The target is the nucleotidyltransferase AbiEii, the toxin of a type IV toxin-antitoxin system from Actinomycetes, and the sequence shown may be just one domain of it. Its site consists of an exposed strand with neighboring loops and helices, and the design set against it is a 69-residue minibinder.

Target sequence: MPASIARAQLKLQLDVSLGDPITPEPQLIAYQQLLEAGTFTILGYPLATVIAEKLSTAIELGDLNTRDRDYGDLYRLLRANTLRADEVFRALEATAAHRQITLRPLSSSITDLPQQRQPSYTAWLRRQGPAAIGYPTSFADAVAVITAFADPLISGEARGKHWDPENARWT

Starting binder: MEKLYEFTLDGYNVTVYDDDGEVAFLIKSDDPDDPDSNYMFFLSIPAEKATEETQKAIAEQIIRNFFLQ

Folding the sequences together gives this model.
Amino acid sequence: MPASIARAQLKLQLDVSLGDPITPEPQLIAYQQLLEAGTFTILGYPLATVIAEKLSTAIELGDLNTRDRDYGDLYRLLRANTLRADEVFRALEATAAHRQITLRPLSSSITDLPQQRQPSYTAWLRRQGPAAIGYPTSFADAVAVITAFADPLISGEARGKHWDPENARWT
Amino acid sequence: MEKLYEFTLDGYNVTVYDDDGEVAFLIKSDDPDDPDSNYMFFLSIPAEKATEETQKAIAEQIIRNFFLQ
Repeated sequence: MPASIARAQLKLQLDVSLGDPITPEPQLIAYQQLLEAGTFTILGYPLATVIAEKLSTAIELGDLNTRDRDYGDLYRLLRANTLRADEVFRALEATAAHRQITLRPLSSSITDLPQQRQPSYTAWLRRQGPAAIGYPTSFADAVAVITAFADPLISGEARGKHWDPENARWT
Repeated sequence: MEKLYEFTLDGYNVTVYDDDGEVAFLIKSDDPDDPDSNYMFFLSIPAEKATEETQKAIAEQIIRNFFLQ
């Protein structure tokens, strides 16, 4: 039997993201595939929205943040993707407005976080197994990339620029 | 999330991730004039239950039905 036969009808479902007024809107795509007689769902979001939601959480929680994974995810996305400041900022404003979060420089909210969370970050990194190689061993190094991204974005200094993932800077 | 591999299809770059045990895609247009079309897709499929061939077929359906219509 050909291995390619178990295809299900793809069905688009719209799922409105609460943090993204930017077109195109996020969409829920229902892909019905006979993987072991089941179906599955697909949630689609603009990359800027994904980043904005993770940044909003980081800004809101500051030094109280226990979601080391969010910093890890941000690090991987920011070291792999070119991003436009204006697009990400619009997504960040929309997310913050919806969640009623006041945007502040991330660095002003996380003075102790890297030092305090390093043991927990190390534990999280070990659970990633071989994938751990894609992350810095120092949580401070990961946080530094995220703050180098977020602070100029929030201050407006990044306006009109694009993010250089290779050098971790706005240009 | 862990990058598993990437491929190109119909003018889009697809990066496949293991996101906490489930499949996720980042789909980016190769067109430099369309940077606002970059999307992440999160699937409710355990990465171990979908072959690479199946993952690519799903990404193809997303591209055709979401981007190319």

All structures and binding effects described here come from computation, and none has been measured.

In the starting model, the binder's fourth strand, Asn38 to Leu43, runs alongside the target's strand, Ile42 to Leu47, joined to it by backbone hydrogen bonds. Each trial alters the current lead, the best design so far, and is compared with it.

## Trial 1: positions 42 and 54

How does the starting binder fare with F42K/T54L? Its Phe42, in the fourth strand, bonds through its backbone to target Leu43 and rests against target Tyr45 and Val50. Its Thr54, in the helix, only grazes target Gln33.

The pair is strongly disfavored by the calculation and is dropped. Lys42 keeps the backbone bond but loses the side-chain contacts, and its positive charge lies near target Arg69. Binder Met40 also loses target Leu47, while Leu54 gains target Ala30 and Leu34. Trading a well-seated ring for a repelled charge is the likely cause, though the replacements are not tested separately.

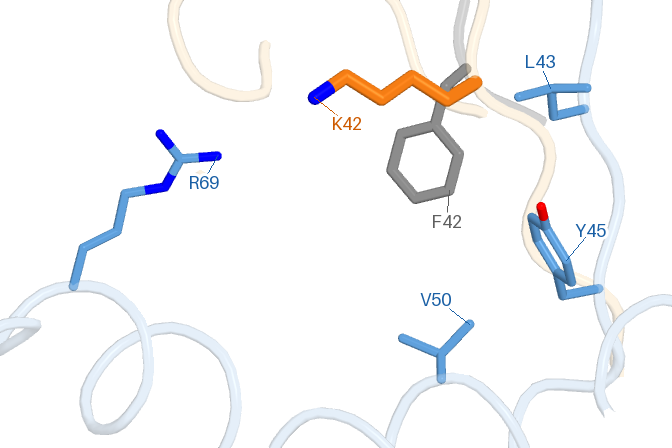
F42K, with the old side chain in gray, the new one in orange, and target Leu43, Tyr45, Val50 and Arg69 in blue. Dashes in these pictures mark polar contacts in a single prediction; the text follows the consensus of the predictions, so the two can differ.

## Trial 2: positions 2 and 19

What follows from E2N/D19F? Binder Glu2, in the first strand, touches target Ala131. Binder Asp19, in the second, forms a salt bridge with target Arg69 but also sits near the like charge of target Asp73.

The variant ranks about level with the current lead, which stays. Asn2 retains Ala131 and hydrogen-bonds to target Tyr135, binder Met1 picks up target Leu77, and Phe19 merely brushes Arg69 and Asp73. An attraction and a repulsion vanish together, so gains and losses may cancel.

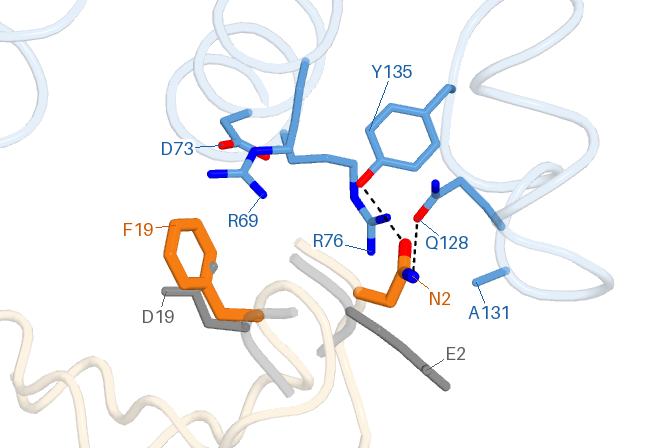
E2N/D19F, shown with target Arg69, Asp73, Ala131 and Tyr135.

## Trial 3: position 61

What does Q61K do in the binder's helix, where Gln61 lies against target Leu10 and Tyr31?

It is predicted to be tolerated, with no gain, and is not kept. Lys61 loses Leu10 and makes only faint contact with Tyr31, which suggests that the glutamine's contacts contribute little.

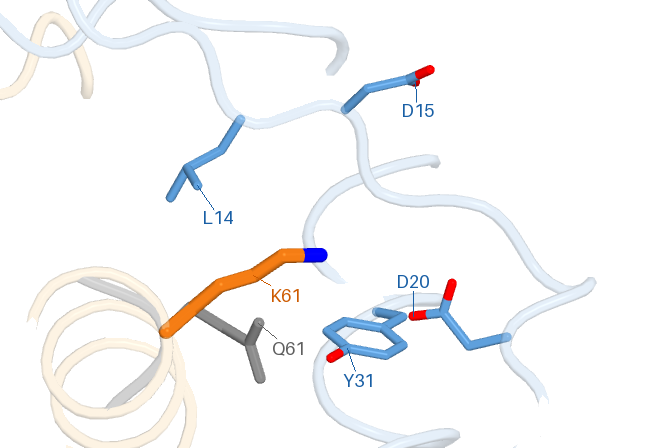
Q61K near target Leu14, Asp15, Asp20 and Tyr31, with the old binder laid onto the new pose.

## Trial 4: positions 36 and 49

How do the loop replacements D36P/K49G turn out? Binder Asp36 is close to target Glu87, another negative charge, and binder Lys49 just reaches target Glu36.

The prediction hardly moves, and the current lead stands. Neither Pro36 nor Gly49 holds a lasting contact with the target. Removing a repulsion might be expected to help, but charges on exposed loops are probably well screened by water.

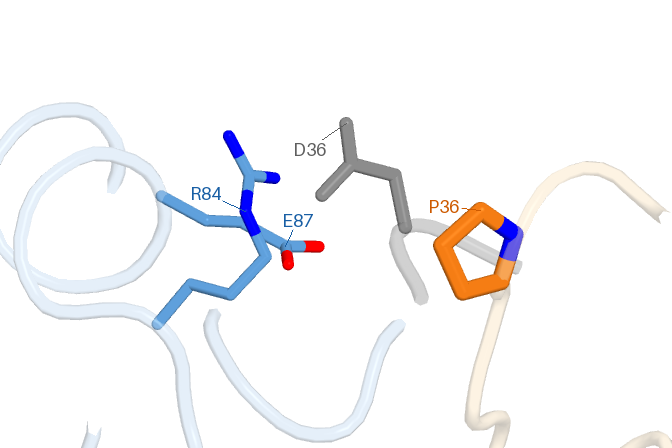
D36P, with target Arg84 and Glu87.

## Trial 5: position 43

What is the effect of L43Y? Binder Leu43 ends the fourth strand and nestles against target Phe40 and Ile42.

The variant ranks worse and is discarded. Tyr43 keeps Ile42 but loses Phe40, and neighboring binder Ser44 loses its hydrogen bonds to the backbone of target Thr41. A new contact between binder Phe66 and target Leu12 does not make up the difference. The ring seems to pry open this end of the strand pairing.

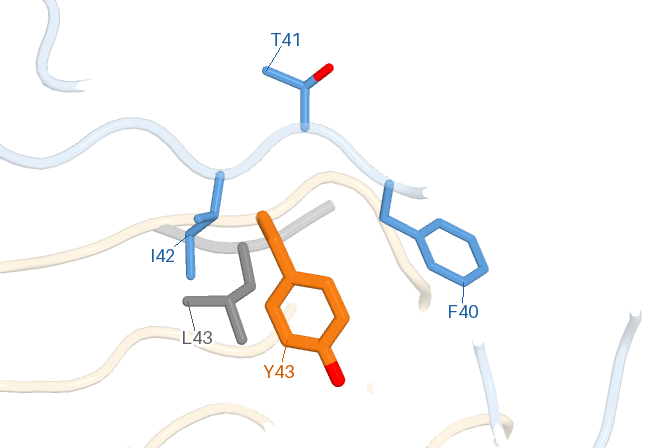
L43Y, with target Phe40, Thr41 and Ile42.

## Trial 6: positions 42 and 49

Where does F42I/K49Y rank? Binder Phe42 has its backbone bonded to target Leu43 and its ring against target Tyr45 and Val50, while binder Lys49 skims target Glu36.

It comes out far behind in the prediction and is set aside. Binder Ile42 retains only the backbone bond, and Tyr49 lightly touches target Gln33. Binder Met40 loses target Leu47, and binder Ser44 loses its bonds to the backbone of target Thr41. Tyr49 may share the blame, but both variants lacking Phe42 lose the same packing. Hydrophobicity alone therefore seems insufficient without the ring's reach and shape.

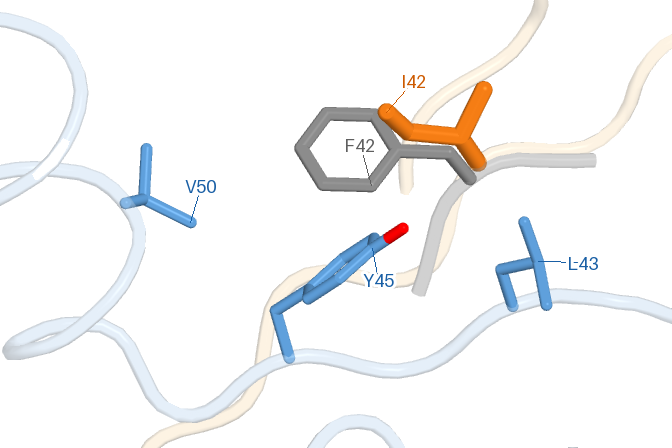
F42I, with target Leu43, Tyr45 and Val50.

## Trial 7: positions 2 and 39

What happens with E2R/Y39W? Binder Glu2 contacts target Ala131, and binder Tyr39, in the fourth strand, lies over target Tyr45 and Pro46.

The pair is favored by the calculation, and both replacements enter the current lead. Arg2 still touches Ala131, while Trp39 covers target Gly44 as well as Tyr45 and Pro46. Glycine leaves the strand's surface open, and a broad indole ring could bury more of it. That is plausible, but the charge reversal at binder position 2 may also contribute.

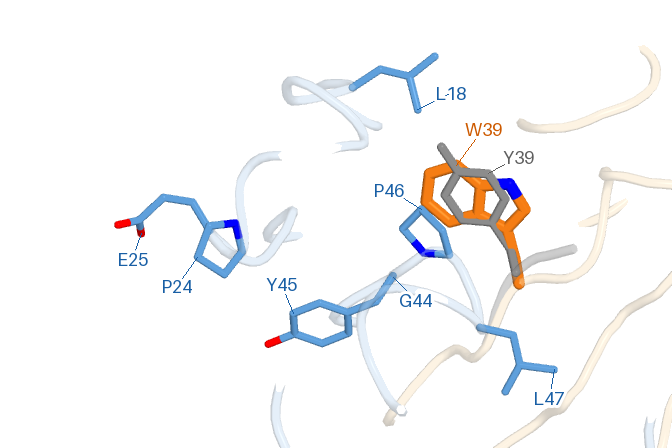
Y39W, with target Gly44, Tyr45, Pro46 and Leu47 among the residues drawn.

## Trial 8: positions 2 and 39 again

How does the current lead respond to R2E/W39V? Its Arg2 touches target Ala131, and its Trp39 spans target Gly44, Tyr45 and Pro46.

The variant comes out behind in the prediction, so Arg2 and Trp39 remain. Glu2 keeps Ala131, Val39 reaches Gly44 and Tyr45 but not Pro46, and the binder shifts on the target. This fits a need for a broad side chain at position 39, although the two positions again change together.

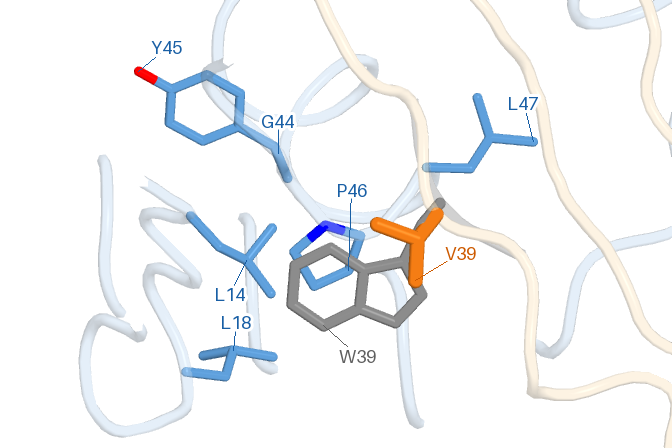
W39V, with nearby target residues including Gly44, Tyr45 and Pro46.

## Trial 9: position 66

What comes of F66H? Binder Phe66, in the helix, touches target Ile29 in the starting model but has no consistent partner in the current lead.

The ranking is essentially unchanged, and Phe66 stays. His66 finds no consistent partner either, so the position probably lies at the fringe of the interface.

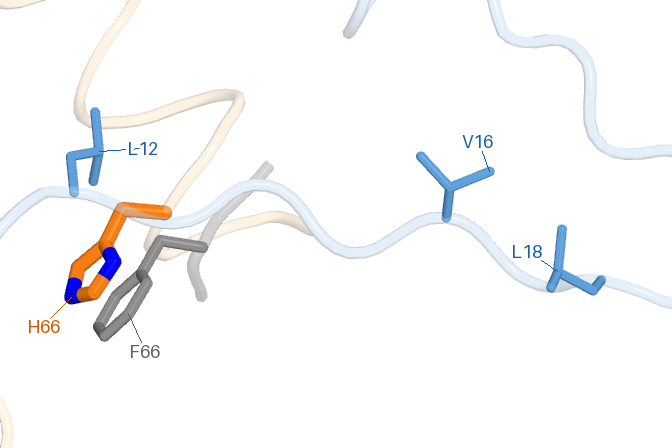
F66H, with target Leu12, Val16 and Leu18.

## Trial 10: position 43

How does L43F fare, with binder Leu43 still seated against target Phe40 and Ile42?

It is predicted to be severely damaging and is rejected. The complex cannot be modelled reliably, so no new contacts can be described. Together with the tyrosine result, this suggests a poor fit for aromatic rings here, though it leaves unexplained why phenylalanine does worse.

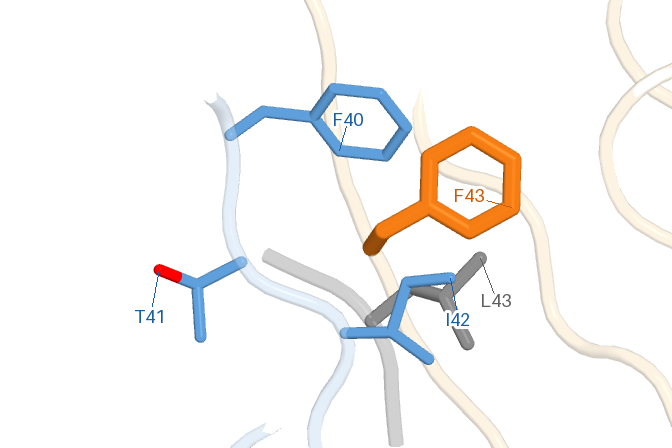
L43F, with target Phe40, Thr41 and Ile42.

## Trial 11: position 43 again

And what of L43V, at the same binder leucine beside target Phe40 and Ile42?

The calculation finds little difference, and the current lead keeps Leu43. Val43 preserves both contacts. A compact aliphatic side chain, well suited to a strand, apparently fills this spot adequately.

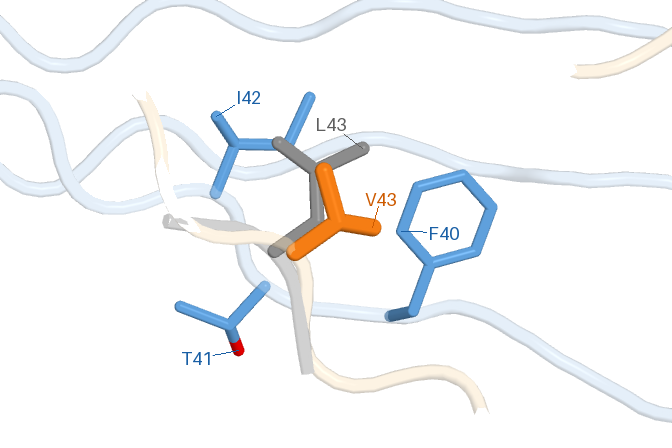
L43V, with target Phe40, Thr41 and Ile42.

## Trial 12: position 26

What does L26Y bring to the binder's third strand, where Leu26 leans on target Leu47?

The variant ranks far worse and is not carried forward. Its placement on the target is too uncertain to yield contacts. Tyrosine may be too long for the space, but that is only a guess.

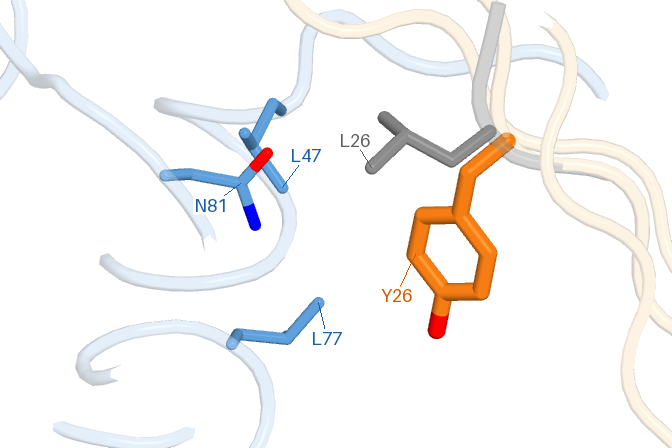
L26Y, laid onto the earlier design's pose, with target Leu47, Leu77 and Asn81.

## Trial 13: position 35

What is the result of P35L? Binder Pro35, in a loop, touches target Arg84 at the start but makes no persistent contact in the current lead.

The replacement is predicted to be advantageous and joins the current lead. Leu35 settles against target Thr82 and Arg84, and binder Arg2 gains target Gln128. Leucine extends farther than proline and probably covers the nonpolar parts of Thr82 and Arg84. A freer loop backbone may help too.

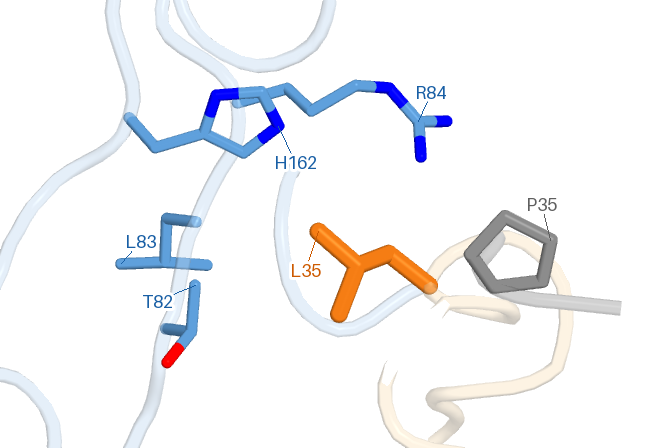
P35L, with target Thr82, Leu83, Arg84 and His162.

## Trial 14: position 57

How does A57E rank, given that Ala57, in the binder's helix, has no regular contact with the target?

It comes out roughly even and is not adopted. Glu57 does form a salt bridge with target Arg7, but an exposed ion pair often gains little more than it costs in lost hydration and side-chain freedom.

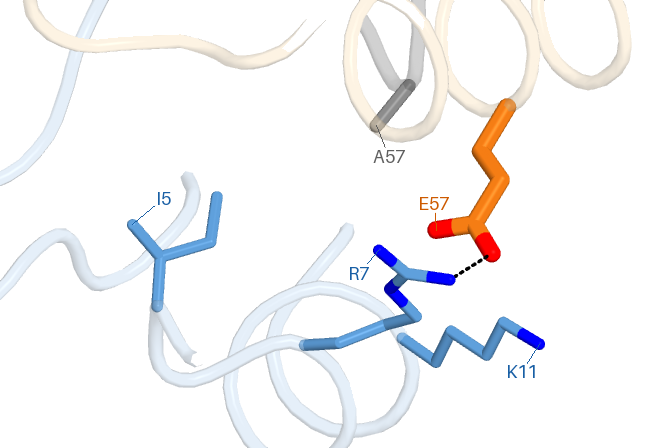
A57E, with target Ile5, Arg7 and Lys11.

## Trial 15: position 26

What happens when L26H replaces binder Leu26, which rests on target Leu47?

The variant ranks better and becomes the current lead. His26 itself only brushes target Leu47, Leu77 and Asn81. Around it, binder Tyr17 gains target Arg76, and binder Asn38 hydrogen-bonds to Asn81. Binder Asp19 no longer sits near the like charge of target Asp73, although binder Met40 loses Leu77. The benefit may thus be indirect: a polar ring shorter than tyrosine's side chain could fit this partly polar spot and let its neighbors resettle.

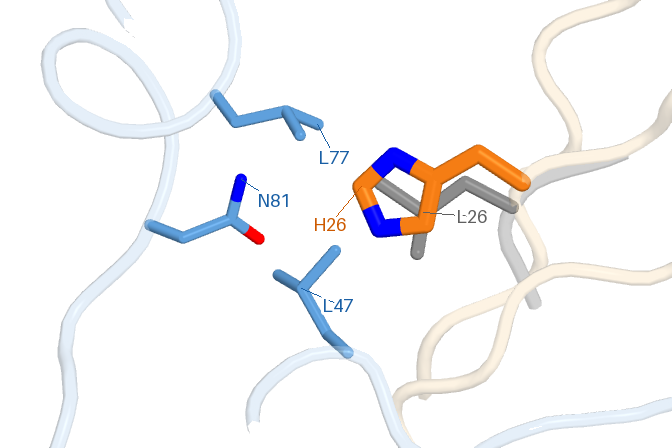
L26H, with target Leu47, Leu77 and Asn81.

## Trial 16: positions 43 and 44

What is the outcome of L43A/S44D? Binder Leu43 contacts target Phe40 and Ile42, and binder Ser44, just past the strand, hydrogen-bonds to the backbone of target Thr41.

The pair is predicted to be tolerated without improving on the current lead, and is not kept. Ala43 holds only Ile42, but Asp44 preserves the bonds to Thr41 and lies against both Thr41 and Phe40. The aspartate may make up for the smaller neighbor, so alanine alone cannot be judged.

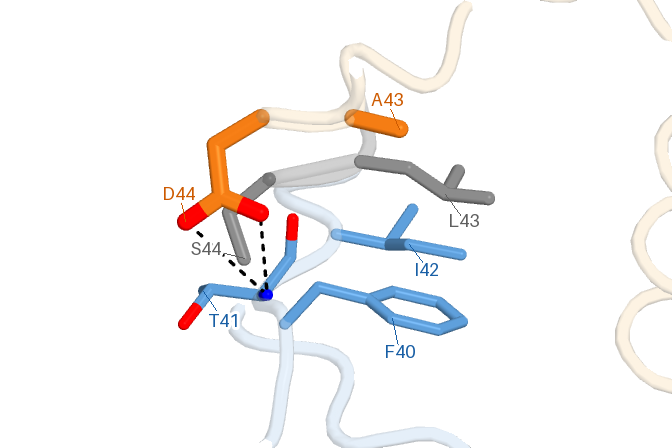
L43A/S44D, with target Phe40, Thr41 and Ile42.

## The resulting design

The best design overall carries E2R/L26H/P35L/Y39W. It ranks far better than the start, and its interface is predicted with confidence.

Final binder: MRKLYEFTLDGYNVTVYDDDGEVAFHIKSDDPDDLDSNWMFFLSIPAEKATEETQKAIAEQIIRNFFLQ

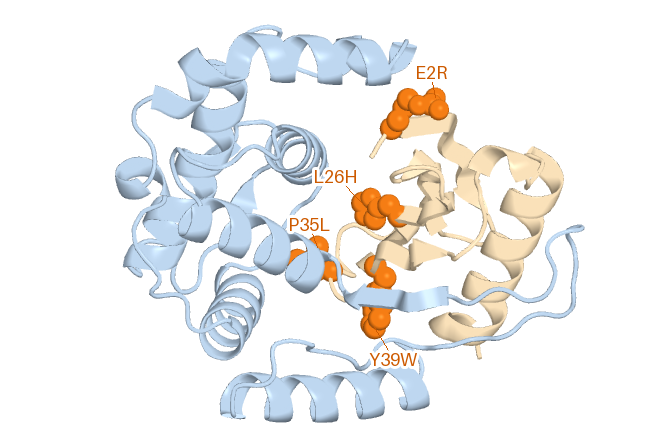
The whole final complex, with the target in pale blue, the binder in pale orange and the side chains that differ from the start as orange spheres.

## What this target wants from a binder

The predictions favor a paired strand at the center, with the backbones of binder Asn38, Met40, Phe42 and Ser44 bonded to target Leu47, Tyr45, Leu43 and Thr41, respectively. Along it, they favor phenylalanine at binder position 42 against target Tyr45 and Val50, and a broad ring at 39 over target Gly44 to Pro46, although both positions were changed only in pairs. Position 43 suits a modest aliphatic residue such as leucine or valine. Binder Met40 and Phe41 add hydrophobic contacts but were never varied.

Beside the strand, the calculation prefers leucine at binder position 35, against target Thr82 and Arg84, and histidine at 26, near target Asn81. Arg2 accompanies an improvement, but its own share is unknown. The replacements tried at 19, 36, 57, 61 and 66 make little predicted difference, even when they add a salt bridge or remove a repulsion.

The predictions argue against tyrosine or phenylalanine at binder position 43, tyrosine at 26, and probably lysine or isoleucine at 42 and valine at 39. More generally, they disfavor changes that loosen the strand pairing or strip away the packing along it.